The target is a cupin domain-containing protein from Armatimonadota, or possibly one domain of it.

Target sequence: MSAAVFKVEEIEADRPIDKLTRRRVFGSHMLWAHVQLAKGCVVQSHSHPNEQIAFVVSGSVLWKLGQPGSEDYREVVVEGGTAIHLPSDFPHGVEALEDSLVLDVLSPPGEMGVDRQGNS

Starting nanobody, numbered sequentially along the chain: QVQLVESGGGLVQAGGSLRLSCAASGRTIRGYEVGWFRQAQGKEREFVATIAISGRTTYYTNSVKGRFTISRDDATNTVYLQMNSLKPEDTAIYYCAARSGFRGSKVTRPEEYDYWGQGTQVTVSS

All structures and binding effects described here are computed estimates that await experimental confirmation.

## Candidate 1: positions 54, 104 and 108

The binder swaps S to I at position 54, G to N at 104 and T to S at 108. S54, in CDR2, hydrogen-bonds to target E75 through both backbone and side chain. In CDR3, G104 grazes target R74 and T108 hydrogen-bonds to target E71.

After these swaps, predicted affinity is far lower, and no reliable pose emerges. Isoleucine lacks the hydroxyl that suits a carboxylate, which may contribute.

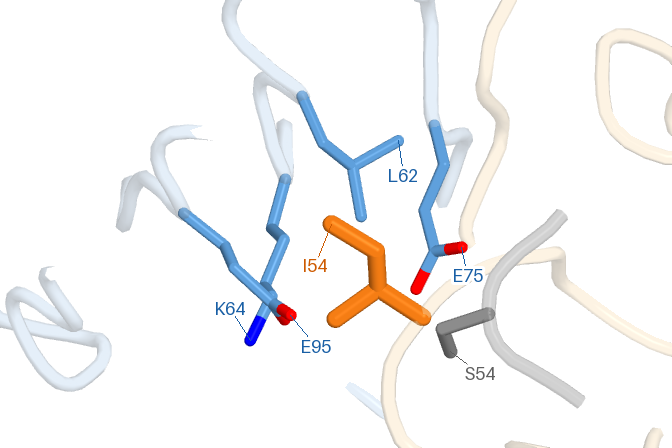
S to I at position 54, overlaid on the earlier pose near target L62, K64, E75 and E95, with old side chains gray, new ones orange and target residues blue. The close-ups each come from a single predicted structure, whose polar contacts are dashed; the discussion ignores those that don't recur across predictions.

## Candidate 2: positions 33 and 107

The swaps are E to T at position 33 and V to Y at 107. E33, in CDR1, lies against target R74 and hydrogen-bonds to the target's E75 backbone. V107 rests on target E71, with a backbone-to-backbone hydrogen bond.

If both are made, the binder is expected to bind much worse, with no dependable placement. Threonine may be too short to replace glutamate's bond, though the tyrosine could also be responsible.

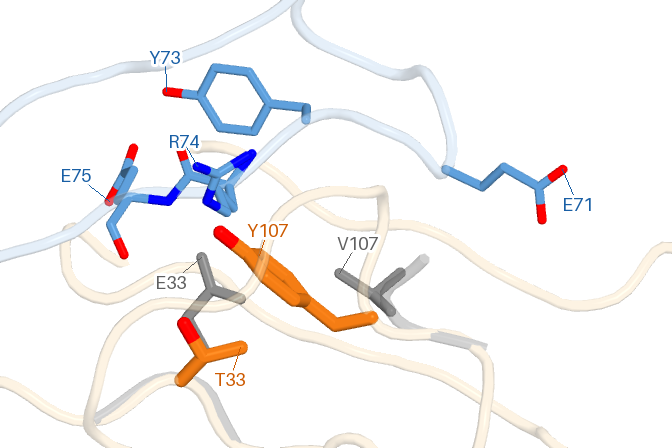
E to T at 33 and V to Y at 107, overlaid on the earlier pose near target E71, R74 and E75.

## Candidate 3: positions 33 and 106

This candidate swaps E to K at position 33, beside target R74, and K to N at 106, where lysine forms salt bridges with target E71 and D72.

Checked in silico, the pair looks like a major downgrade, leaving the pose uncertain. Placing a positive charge near an arginine and removing one from an acidic loop are both plausible costs.

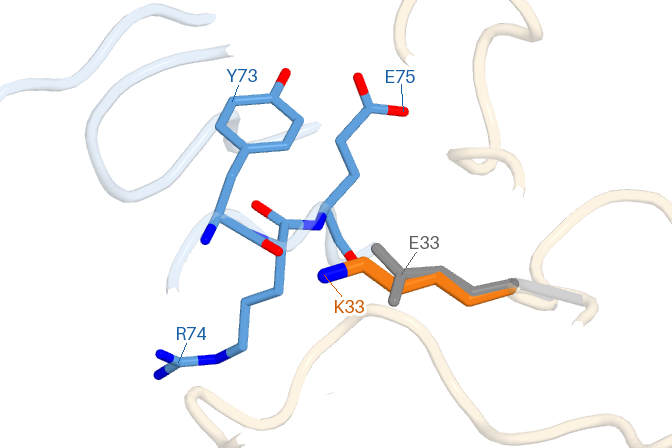
E to K at 33, overlaid on the earlier pose near target Y73, R74 and E75.

## Candidate 4: positions 56, 102 and 103

The swaps are R to H at position 56, F to V at 102 and R to Y at 103. R56 pairs with target E95 but also approaches the like-charged target K64. F102 covers target V76, and the R103 backbone hydrogen-bonds to target R74.

Predicted affinity for this variant goes down sharply. With no trustworthy pose to inspect, reduced hydrophobic cover of V76 is only one possible explanation.

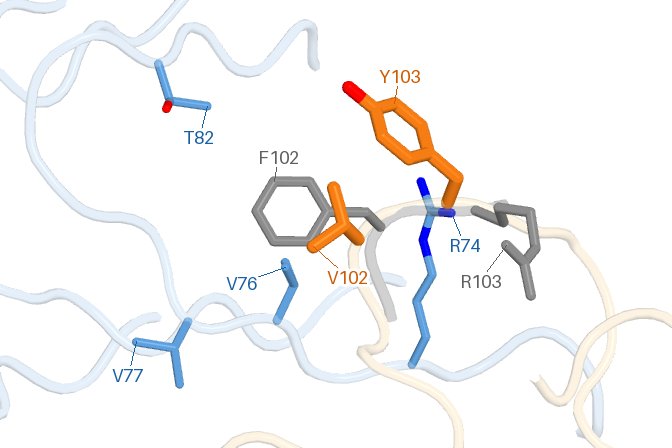
F to V at 102 and R to Y at 103, with target R74, V76, V77 and T82.

## Candidate 5: positions 59 and 101

Here the binder swaps Y to M at position 59 and G to F at 101. Y59 leans on target S70 and E71, while the G101 backbone hydrogen-bonds to target R74.

Should both be made, predicted recognition deteriorates severely, and the binding mode is unresolved. Position 59 loses a flat ring, and a side chain at 101 may crowd the backbone's approach to R74.

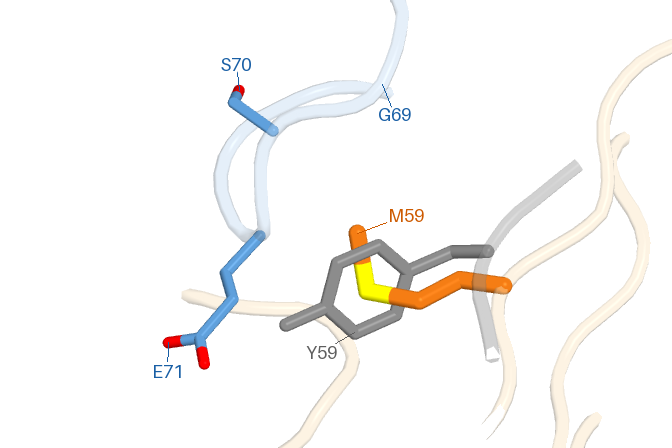
Y to M at 59, with target G69, S70 and E71.

## Candidate 6: positions 53 and 54

The swaps are I to R at position 53 and S to F at 54. I53 nestles against target L62, E75, V76 and V77, and its backbone joins S54 in hydrogen-bonding to E75.

The modelled binder now engages the target far less readily and finds no convincing pose. The pair plausibly mismatches the surface twice, offering a charge to a largely hydrophobic patch and a nonpolar ring to a carboxylate.

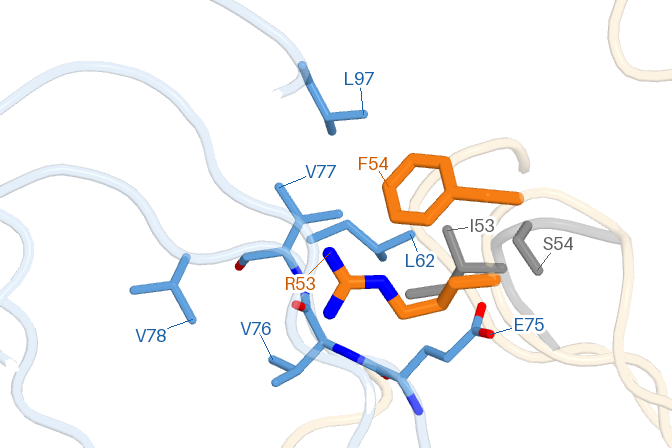
I to R at 53 and S to F at 54, overlaid on the earlier pose near target L62, E75, V76 and V77.

## Candidate 7: positions 56, 59 and 106

This candidate swaps R to K at position 56, Y to W at 59 and K to R at 106. The old residues lie by target K64 and E95, S70 and E71, and E71 and D72, respectively.

After these swaps, predicted affinity is higher, and all three enter the working design. W59 hydrogen-bonds to the target's S70 backbone and rests against target Y73. K56 makes no persistent contact, shedding both attraction and repulsion. R106 still touches E71 but forms a salt bridge only with D72. Binder T108 loses its bond to E71, and binder E33 now sits near the like-charged target E75. Tryptophan's broad ring and hydrogen-bond donor may suit this loop, although its contribution is not isolated.

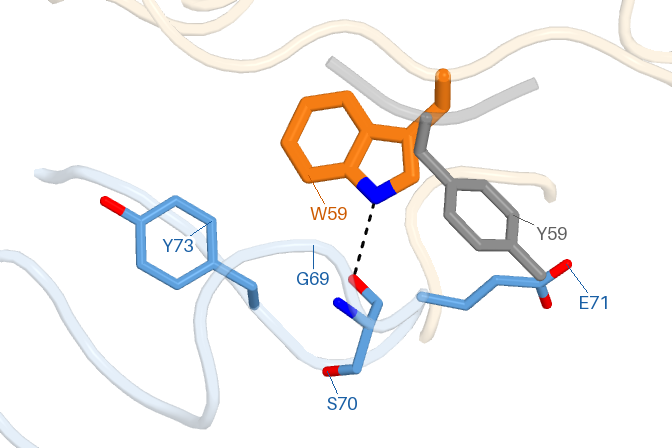
Y to W at 59, with target G69, S70, E71 and Y73.

## Candidate 8: positions 53 and 105

The swaps are I to R at position 53, on the patch around target L62 and V77, and S to M at 105, which only brushes target E71.

If they are made, the binder is predicted to bind far worse than the working design, without a credible pose. Both candidates carrying R53 fare badly, suggesting a preference for a nonpolar residue, though neither tests it alone.

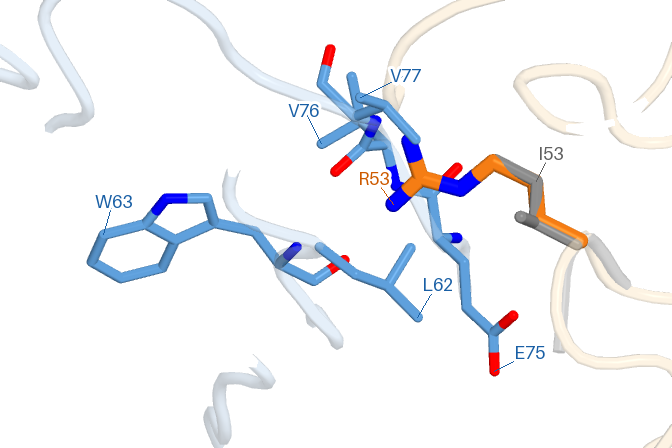
I to R at 53, overlaid on the earlier pose near target L62, E75, V76 and V77.

## Candidate 9: positions 100, 101 and 104

CDR3 swaps S to F at position 100, G to L at 101 and G to S at 104. S100 skims target E75 and V76, G101 bonds to target R74, and G104 lightly touches that arginine.

In silico, this looks like a steep downgrade, with no settled pose. Added bulk and the loss of two glycines may keep the loop from folding closely around R74.

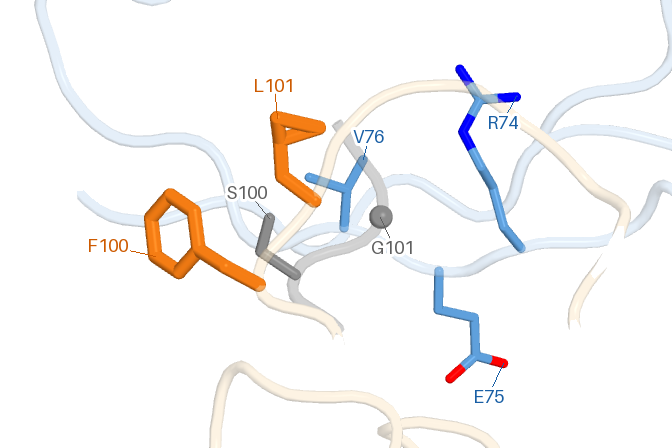
S to F at 100 and G to L at 101, overlaid on the earlier pose near target R74, E75 and V76.

## Candidate 10: positions 54 and 102

The swaps are S to T at position 54, a hydrogen-bond partner of target E75, and F to L at 102, which lies on target V76.

Predicted affinity drops steeply, and the complex cannot be placed reliably. Threonine keeps the hydroxyl and leucine stays hydrophobic, so exact shape may matter at one or both sites.

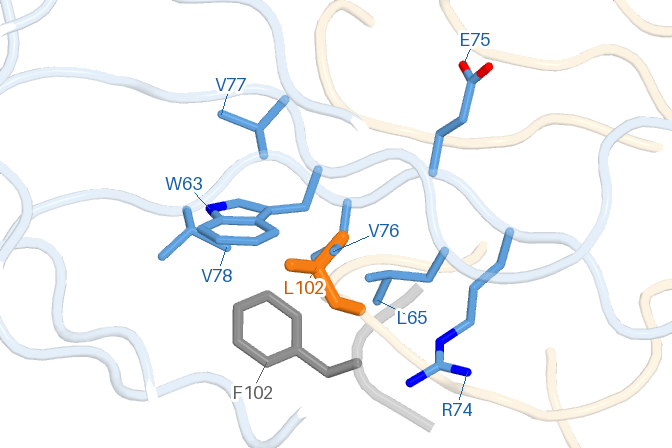
F to L at 102, overlaid on the earlier pose near target R74, E75, V76 and V77.

## Candidate 11: positions 54, 101 and 102

This candidate swaps S to Y at position 54, G to S at 101 and F to W at 102. The old residues meet target E75, R74 and V76, respectively.

Should these be made, recognition is expected to deteriorate greatly, and no firm pose is found. Every swap enlarges a residue facing the same target strand, so crowding is a reasonable guess.

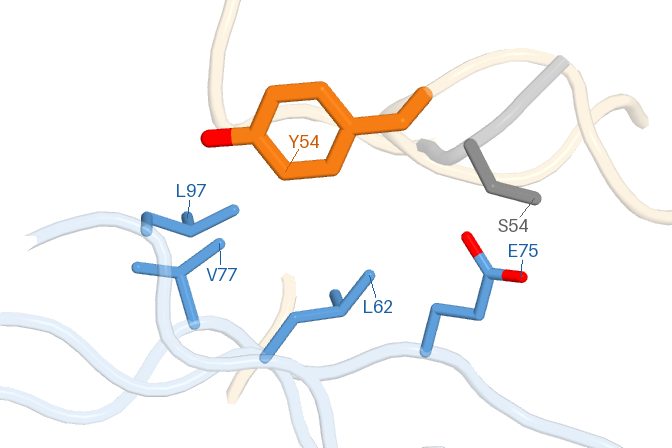
S to Y at 54, with target L62, E75, V77 and L97.

## Candidate 12: positions 31, 59 and 107

The swaps are G to F at position 31, W to I at 59 and V to Y at 107. G31, in CDR1, scarcely reaches target V77. W59 engages target S70 and Y73, and V107 holds target E71.

The binder is now predicted to bind less readily, and the working design stands. F31 rests on V77, and Y107 keeps the backbone bond to E71 while also touching S70. I59 contacts only target G69. Binder R106 loses its salt bridge to target D72, and the like-charge approach of binder E33 to target E75 disappears. Losing tryptophan's contacts may explain the decline. Since Y107 permits a pose here, suspicion in candidate 2 shifts toward T33.

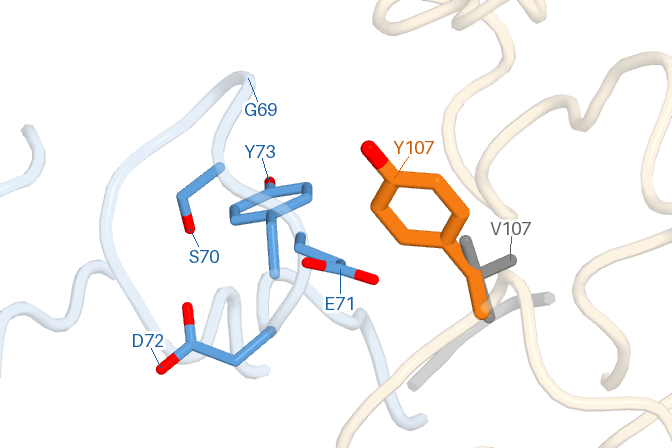
V to Y at 107, with target S70, E71, D72 and Y73.

## Candidate 13: positions 103, 104 and 107

The binder swaps R to S at position 103, G to N at 104 and V to A at 107. The R103 backbone bonds to target R74, G104 grazes it, and V107 lies on target E71.

After these swaps, computed affinity is much lower and the pose is indeterminate. Backbone bonds could in principle survive such swaps, so altered loop shape or weaker packing may be responsible.

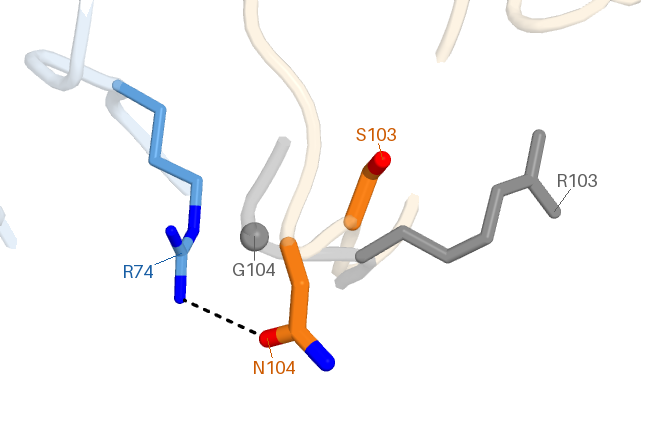
R to S at 103 and G to N at 104, with target R74.

## Candidate 14: positions 52 and 54

The swaps are A to V at position 52 and S to W at 54. A52 sits against target E75, to which S54 hydrogen-bonds.

If both are made, predicted binding is far worse, with no well-defined complex. Space around E75 may be tight, since every replacement tried at 54 is larger than serine and appears in a poorly scoring combination.

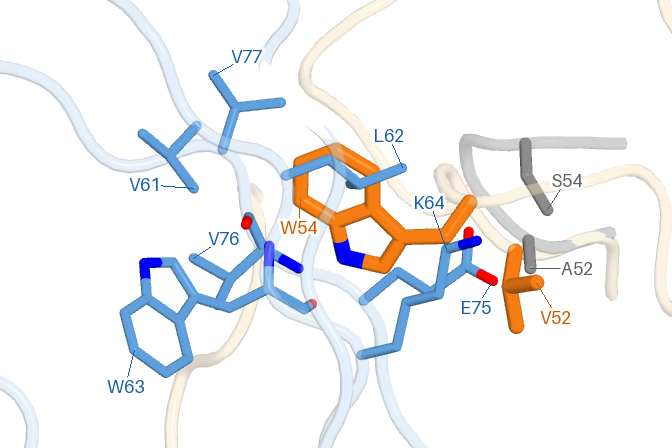
A to V at 52 and S to W at 54, overlaid on the earlier pose near target L62, K64 and E75.

## Candidate 15: positions 53, 57 and 99

This candidate swaps I to D at position 53, T to V at 57 and R to G at 99. I53 covers the patch beside target E75, T57 touches target Y73, and R99 skirts target Y73 and R74.

Computationally, this looks like a large downgrade, again without a reliable pose. Aspartate would bring negative charge beside E75 and, like arginine, probably suits the hydrophobic patch poorly.

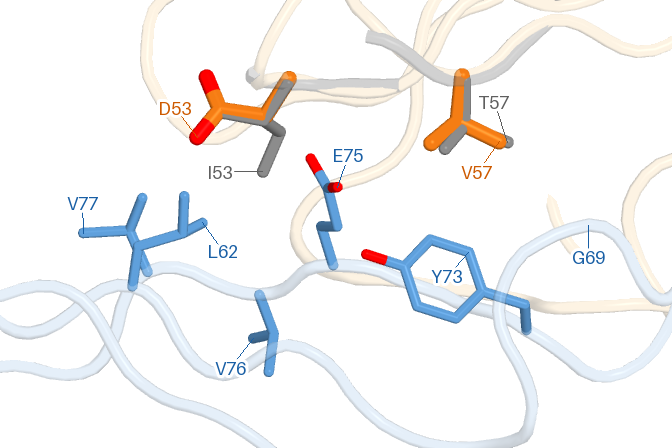
I to D at 53 and T to V at 57, overlaid on the earlier pose near target L62, Y73, E75 and V77.

## Candidate 16: positions 31 and 106

The swaps are G to F at position 31, at the edge of target V77, and R to K at 106, where arginine touches target E71 and pairs with target D72.

Predicted affinity goes up, and both swaps join the working design. F31 lies against V77, while the restored K106 touches E71 without a salt bridge. Added hydrophobic contact is a plausible reason, but it is not isolated. F31 also appears in candidate 12, where the accompanying swaps may mask a benefit.

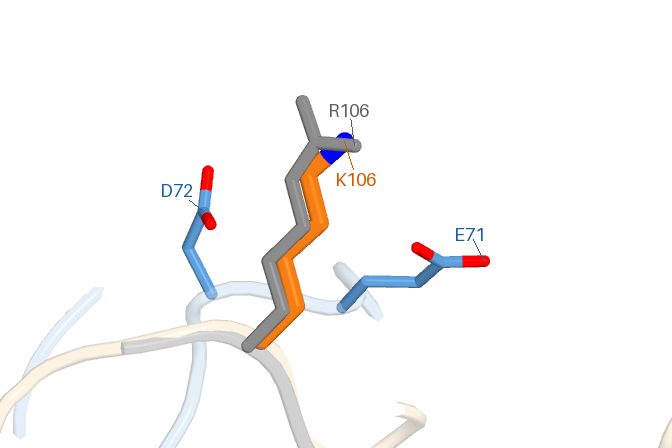
R to K at 106, with target E71 and D72.

## What the predictions favor

Candidate 16 is the best design overall, with a confidently modelled interface and far better predicted binding than the start. Its net swaps are G to F at position 31, R to K at 56 and Y to W at 59.

Final sequence: QVQLVESGGGLVQAGGSLRLSCAASGRTIRFYEVGWFRQAQGKEREFVATIAISGKTTWYTNSVKGRFTISRDDATNTVYLQMNSLKPEDTAIYYCAARSGFRGSKVTRPEEYDYWGQGTQVTVSS

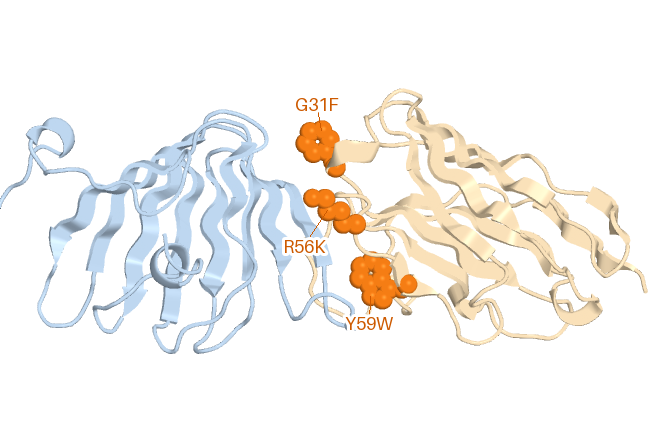
The whole final complex, with the target pale blue, the binder pale orange and side chains that differ from the start as orange spheres.

Because every candidate combines swaps, preferences at single positions remain inferences. Along the target strand from R74 to V77, the predictions favor keeping the binder's original core. A small A52 and the hydroxyl of S54 meet E75, hydrophobic I53 covers L62, V76 and V77, and F102 lies on V76. E33 supplies an acidic side chain beside R74, which the backbones of G101 and R103 also bind.

The periphery appears more adaptable. The predictions favor aromatic binder residues at 31, against target V77, and at 59, where tryptophan reaches target S70 and Y73. Binder T57 and R99 also engage Y73, while K106, V107 and T108 rest on target E71. Salt bridges from binder positions 56 and 106 seem dispensable. They argue against charge at binder position 53, added bulk at 52 or 54, replacing E33 or F102, and giving up the glycines at 101 and 104.